Minibinder substitutions against a CBS domain-containing protein from Thiotrichales

Target sequence: MADVSLSVRHYMSNRLATLYERQDIREAVKVFTERNLFGGAVLDNLGNLVGILSVTDCIDVALRSGYHSGWRGTVGERMSRDVRTVDAEDSILDVAKMFMDDHYRRYPVVDDNRVVGVITRLDVLKALRTIGDSGFPV

Starting binder: MMTPEERRARLLRQAERAARQYLAAGATDPEDYLRQSKSPSRQIFAELLPEVFERIKAERAAQ

Structure prediction before any mutation:
């Protein structure tokens, strides 16, 4: 009974790299490919989340750079600032509704203004399955 | 499950700590610094920031 949590914190993952705006894009590519990650949270010098960089963003860099330019630019120059976050103590049910209403594939999870994880649609589905298997009305 | 009131109170405390962190990092005006921040987590705090700055101002006046 008390073991069934609805908090995002209990279902989120840490499969999101931590990057900084000033980093060379090649550092991000190395992290994503070596750790098999989809992307990373991008922080400013104070540790605040300022964007997200994805594998797709890095592919775009490669295609636009062409043969002679290689991987050019910083993480901050290539990242998306179009990011929506959720709080670690938000209800998984509310996050499920957000995914139905929004275009985002995932949400960085913040606690006390710091990135502590990432929640995906699959993470939400797993959470809903766990809640349903417990017999807990939702 | 957290009620909307409990969530608001939690987020207010978080917004206050964030504002104080910027001040400690050398901000001269917490409202300007937080307004200039590009952090998406500002979206969570947006409704709370006026209340946060009033609390900080009141605290400083009592010193």
């Amino acid at each position: 009974m008390a073991d069934v949590s609805l908090s995002v914190r209990h279902y989120m993952s840490n499969r999101l790299a931590t990057l900084y705006e000033r980093q060379d894009i090649r550092e991000a590519v190395k992290v994503f490919t070596e750790r098999n990650l989809f992307g990373g949270a991008v922080l400013d010098n104070l540790g605040n989340l300022v964007g997200i960089l994805s594998v797709t963003d890095c592919i775009d860099v490669a295609l636009r750079s062409g043969y002679h330019s290689g991987w050019r630019g910083t993480v901050g120059e290539r990242m998306s600032r179009d990011v929506r976050t959720v709080d670690a103590e938000d209800s998984i049910l509310d996050v499920a509704k957000m995914f139905m209403d929004d275009h985002y594939r995932r949400y960085p999870v913040v606690d006390d203004n710091r990135v502590v994880g990432v929640i995906t649609r699959l993470d939400v589905l797993k959470a809903l399955r766990t809640i349903g298997d417990s017999g807990f009305p939702v | 499950m957290m009620t909307p009131e409990e969530r608001r109170a939690r987020l207010l405390r978080q917004a206050e700590r964030a504002a104080r962190q910027y001040l400690a990092a050398g901000a001269t005006d917490p409202e300007d610094y937080l307004r200039q921040s590009k952090s998406p987590s500002r979206q969570i705090f947006a409704e709370l920031l006026p209340e946060v700055f009033e609390r900080i101002k009141a605290e400083r006046a009592a010193q």

All structures and binding outcomes here are predictions from modeled target-binder complexes, not measurements.

1. P to W at position 40 is predicted to weaken binding greatly. Binder P40, in the second helix, rests against target L49, V50 and V83. With tryptophan the model cannot place the binder reliably, possibly because the large ring does not fit. The starting design remains the current lead.

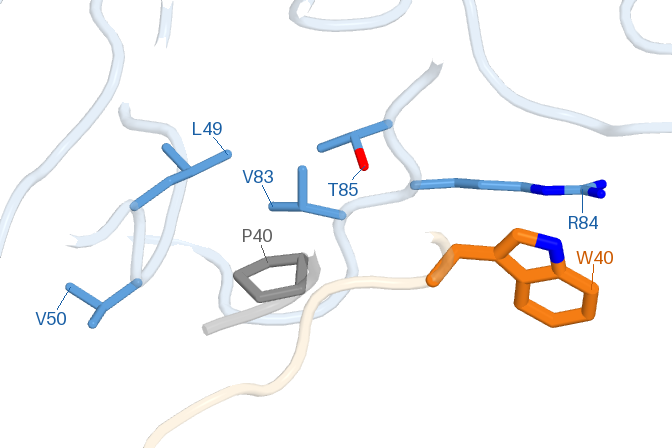
P to W at position 40, overlaid on the earlier pose near target L49, V50 and V83, with old side chains gray, new ones orange and target residues blue throughout the close-ups. These views use one predicted model apiece and draw its polar contacts as dashes; the text counts only contacts that most of the models share.

2. With Q to R at position 14, predicted affinity is lower. Binder Q14, in the first helix, hydrogen bonds to target D111 and the backbone of D112. Arginine looks attractive beside these acids, yet the binding mode becomes uncertain, suggesting that geometry matters more here than charge. The substitution is dropped.

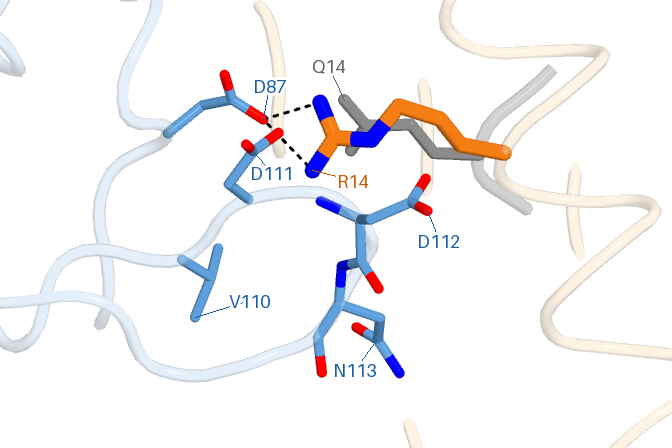
Q to R at position 14, near target D111, D112 and N113.

3. Q to M at position 14 and R to D at position 17 give a candidate that is far less likely to bind, by the model. Methionine cannot reproduce the glutamine's hydrogen bonds, and aspartate puts a like charge where binder R17 forms a salt bridge with target D112. Either could explain why no dependable complex emerges, and neither is kept.

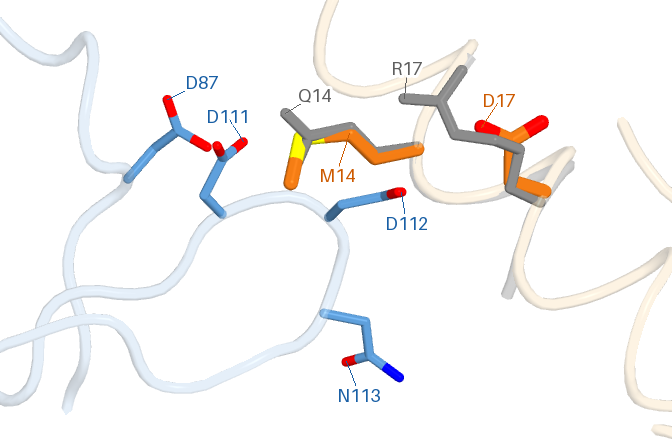
Q to M at position 14 and R to D at position 17, overlaid on the earlier pose near target D111 and D112.

4. The candidate with R to E at position 7 and P to R at position 40 is expected to be a much weaker binder. Glutamate reverses the charge that pairs with target D90, while arginine brings a long, charged group to the proline's hydrophobic contact. The placement is unreliable, the effects cannot be separated, and the current lead stays.

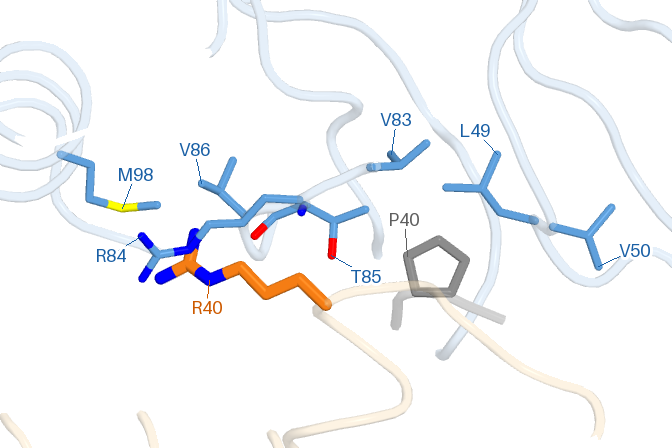
P to R at position 40, overlaid on the earlier pose near target L49, V50 and V83.

5. R to Q at position 42 is predicted to strengthen binding greatly. The arginine, in the second helix, has no consistent target contact, whereas glutamine hydrogen bonds to target T85 and lies against V86. The shorter, neutral side chain may let the helix seat better. The pose also shifts: binder Y22 gains a hydrogen bond to target N113, and binder K38 and S39 reach target M98 and V86, respectively. Some contacts go, including binder L11 with target D87. This becomes the current lead.

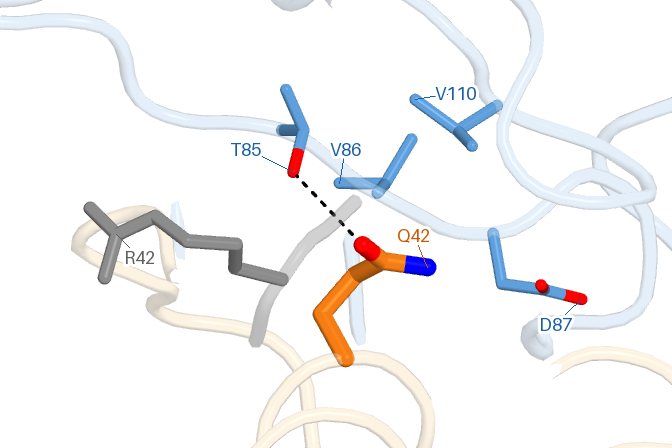
R to Q at position 42, with the old binder overlaid on the new pose near target T85, V86 and D87.

6. Predicted affinity is much lower after R to A at position 17 and Q to H at position 42. Alanine cannot form the salt bridge with target D112, and histidine's rigid ring may not reproduce the glutamine's hydrogen bond to target T85. The model finds no convincing arrangement, and both substitutions are discarded.

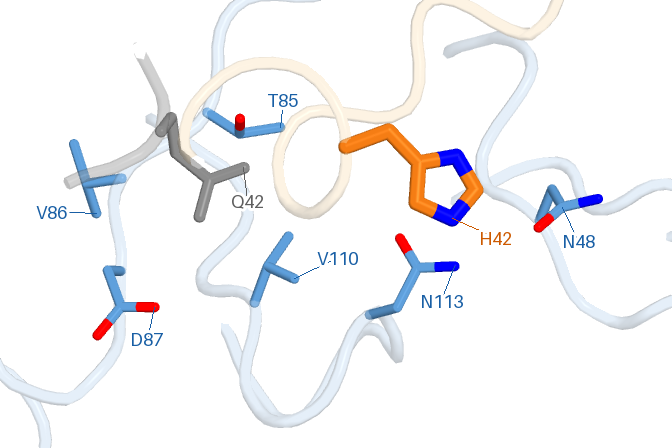
Q to H at position 42, overlaid on the earlier pose near target T85 and V86.

7. S to D at position 41 makes the candidate far less likely to bind, by the model. In the current lead, binder S41 sits against target D87 and hydrogen bonds to D90. Another carboxylate between these acids would probably be repelled, which fits the loss of a well-defined complex. Serine stays.

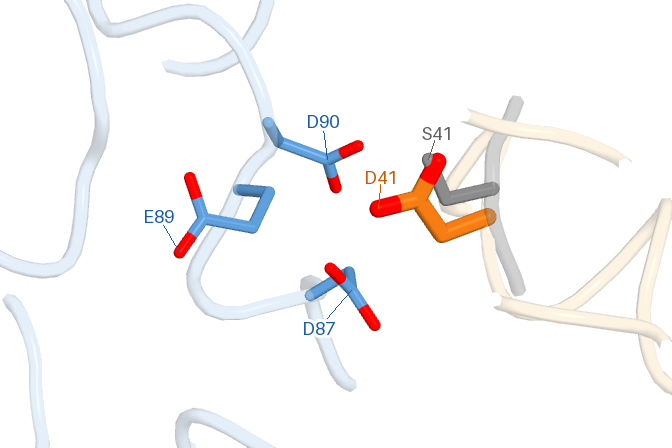
S to D at position 41, overlaid on the earlier pose near target D87, E89 and D90.

8. Q to K at position 21 and Q to K at position 36 yield what is expected to be a stronger binder. In the first helix, position 21 trades a hydrogen bond with target R114 for one with the backbone of target L46. Loop position 36 touches target R84 before and after. Added positive charge may suit the many acids on this face, though neither lysine is tested alone. Both enter the current lead.

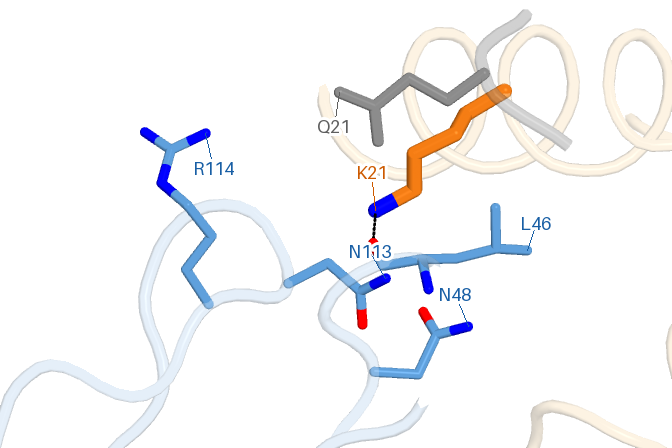
Q to K at position 21, near target L46 and R114.

9. Combining Q to R at position 14 with S to D at position 39 is predicted to weaken binding sharply. Binder S39, in the loop, contacts target V86 and M98 and hydrogen bonds to D90, an awkward environment for aspartate. However, arginine at 14 is already unfavorable in candidate 2, so the uncertain placement cannot be pinned on position 39. Neither carries forward.

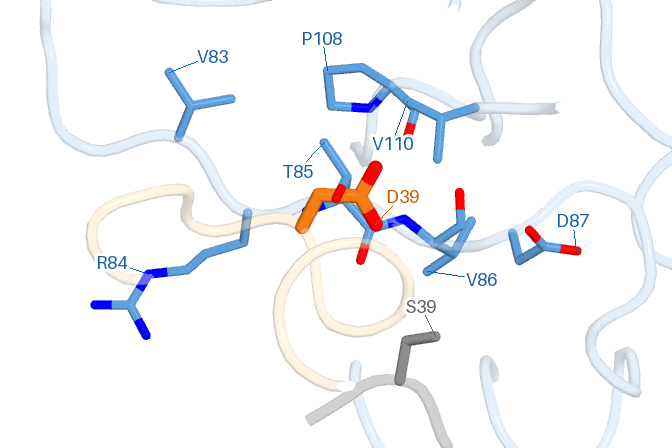
S to D at position 39, overlaid on the earlier pose near target T85, V86 and D87.

10. For Q to W at position 14, predicted affinity is far lower. The model no longer settles on a binding mode, and a bulky indole is probably a poor substitute for the amide that hydrogen bonds to target D111 and D112. Glutamine is retained.

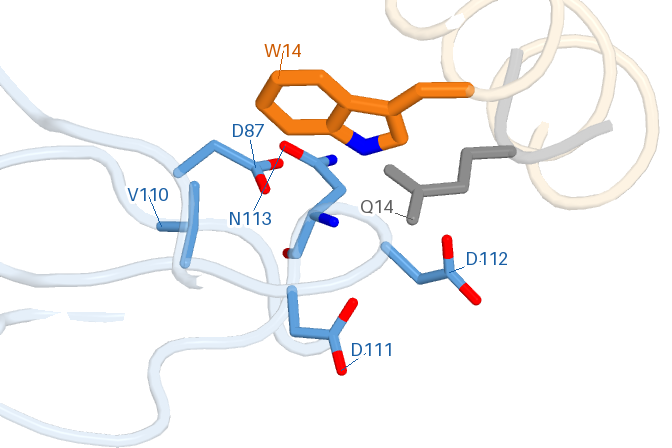
Q to W at position 14, near target D111, D112 and N113.

11. Q to Y at position 14 plus P to Y at position 40 is much less likely to bind, by the model. Tyrosine can hydrogen bond, but with a different reach from glutamine. Binder P40, which by now lies against target D94, also gives way to a much larger ring. Either could account for the poorly defined complex, and the current lead is unchanged.

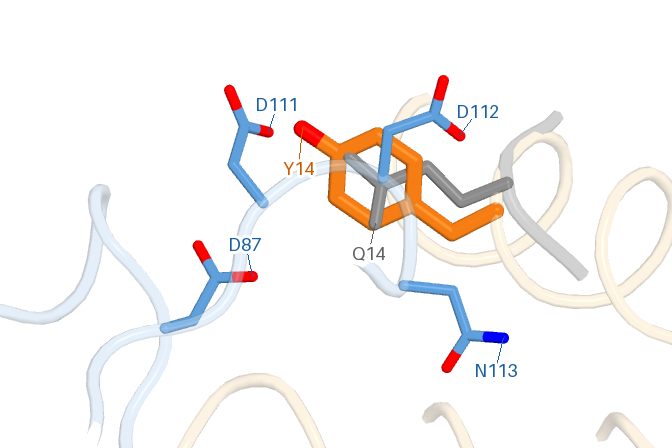
Q to Y at position 14, overlaid on the earlier pose near target D111 and D112.

12. With Y to L at position 22 and S to H at position 39, the candidate is expected to be a far weaker binder. Leucine lacks the hydroxyl that lets binder Y22 hydrogen bond to target N48 and N113, and histidine may crowd the serine's place by target V86 and D90. No trustworthy placement results, so both are set aside.

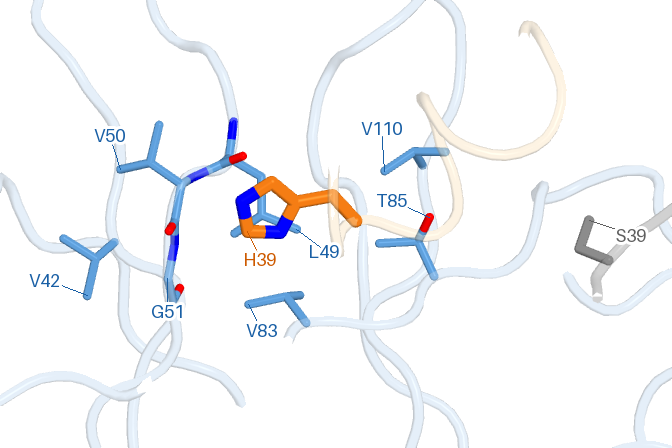
S to H at position 39, overlaid on the earlier pose near target L49, V83 and T85.

13. R to T at position 35 and K to E at position 36 are together predicted to weaken binding. Binder R35 only grazes the target, and threonine likewise just brushes V83 and T85. Binder E36 gains a salt bridge with target R84, so the contacts do not explain the decline. The pair also lowers the binder's net charge, which might matter. Neither is adopted.

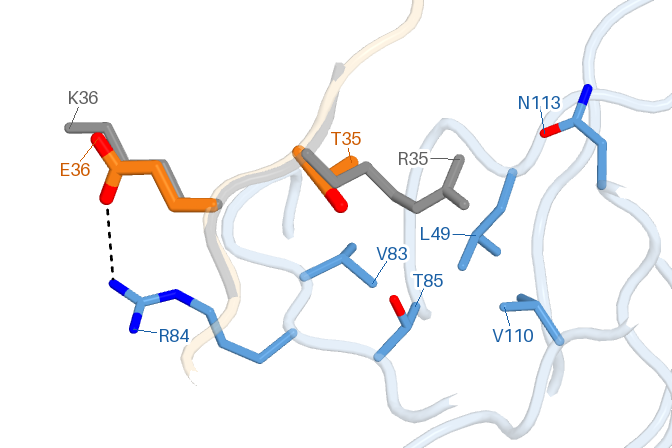
R to T at position 35 and K to E at position 36, near target V83, R84 and T85.

14. Predicted affinity is lower with R to L at position 35 and Q to A at position 42. Leucine makes a hydrophobic contact with target L49, but alanine gives up the glutamine's hold on target T85 and V86, and binder K38 leaves target M98. These losses plausibly outweigh the gain, and the current lead stands.

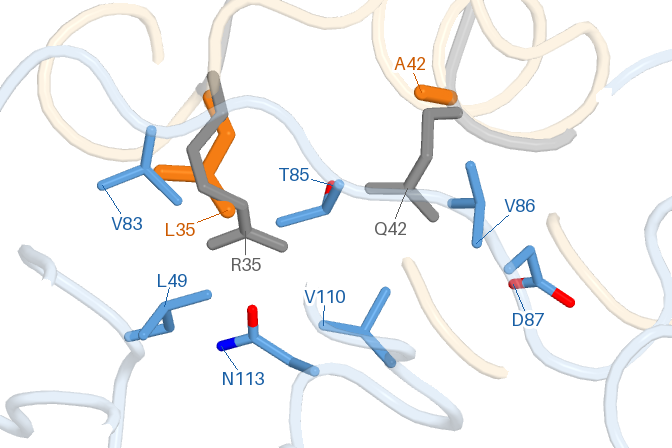
R to L at position 35 and Q to A at position 42, near target L49, T85 and V86.

15. Y to A at position 22 and R to Y at position 35 leave the candidate less likely to bind, by the model. The new tyrosine lies against target L49 and T85 and hydrogen bonds to the L49 backbone. Alanine, though, loses the bonds to target N48 and N113, which may cost more. The pair is not kept.

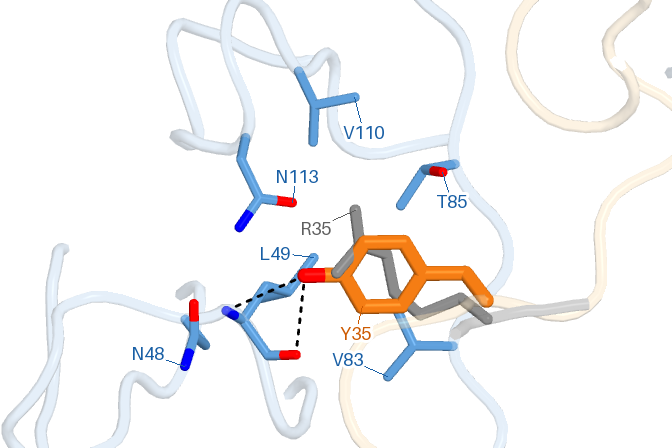
R to Y at position 35, near target L49 and T85.

16. Q to R at position 14, K to Y at position 36 and A to R at position 46 are predicted to weaken binding greatly. Binder K36 touches target R84, while binder A46 has no lasting contact, and the new complex is too uncertain to read. Disturbing the Q14 hydrogen bonds again probably contributes, though the other substitutions may too. All are dropped.

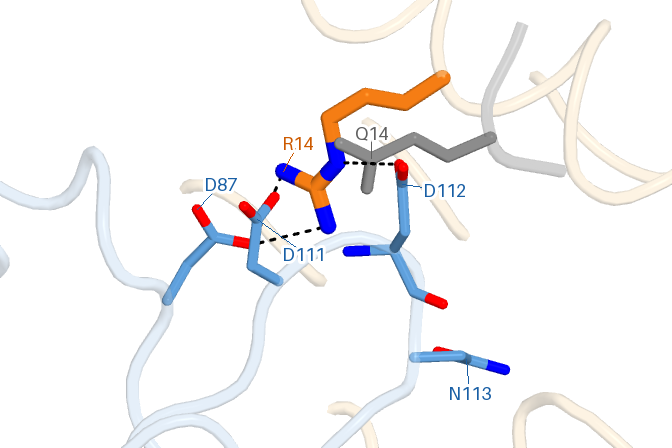
Q to R at position 14, near target D87, D111 and D112.

17. A to V at position 27, D to N at position 29 and R to P at position 35, all in the binder's loop, give what is expected to be a stronger binder. Proline rests on target T85, valine just reaches target L46, and position 29 stays off the interface. Binder Y33 now meets target L46 while binder A25 leaves it, and binder K38 loses target M98. Binder S37 gains contact with target R84, and its hydrogen bond to target T85 becomes backbone to backbone. Proline may stiffen the loop in a useful shape, but no substitution is isolated. This becomes the current lead.

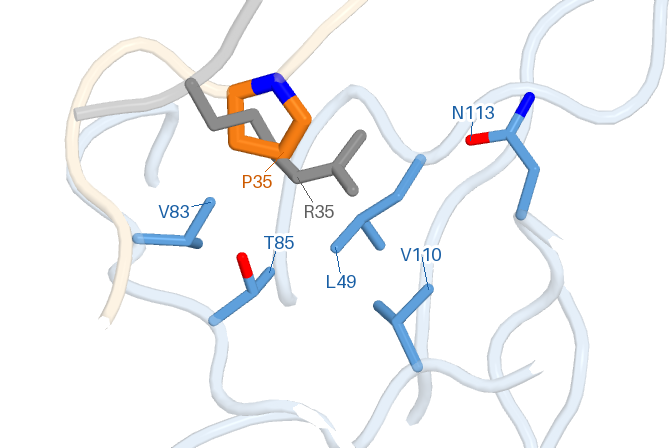
R to P at position 35, near target L49, V83 and T85.

Candidate 17 is the best design overall, with a confidently modeled interface and much higher predicted affinity than the start. It carries binder K21, V27, N29, P35, K36 and Q42.

Final binder: MMTPEERRARLLRQAERAARKYLAAGVTNPEDYLPKSKSPSQQIFAELLPEVFERIKAERAAQ

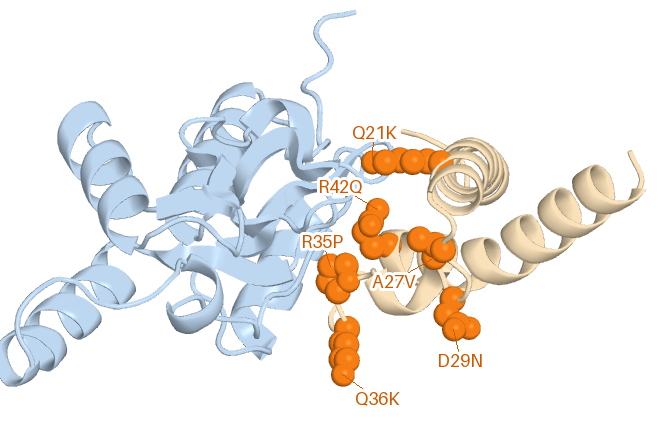
The final complex, with the target pale blue, the binder pale orange and side chains that differ from the start as orange spheres.

The predictions favor a first helix that meets the target's acids with binder R10 (to D87 and D111), R17 (to D112) and the amide of Q14 (to D111 and D112). Every candidate that replaces Q14 fares worse. Tyrosine at binder position 22 supplies hydrogen bonds to target N48 and N113, with K21 reaching the target L46 backbone.

Along target R84 to D90, the model prefers compact, neutral side chains: binder P35, S37, S39, S41 and especially Q42, which ends up against target V86 and V110 and hydrogen bonded to D87. The backbones of binder S37 and S39 also bond to that of target T85.

The clearest things to avoid, by these predictions, are arginine or tryptophan at binder position 14, tryptophan at 40, aspartate at 41 and arginine at 42. Removing binder R17 or Y22 also looks costly, although that evidence comes only from combined substitutions.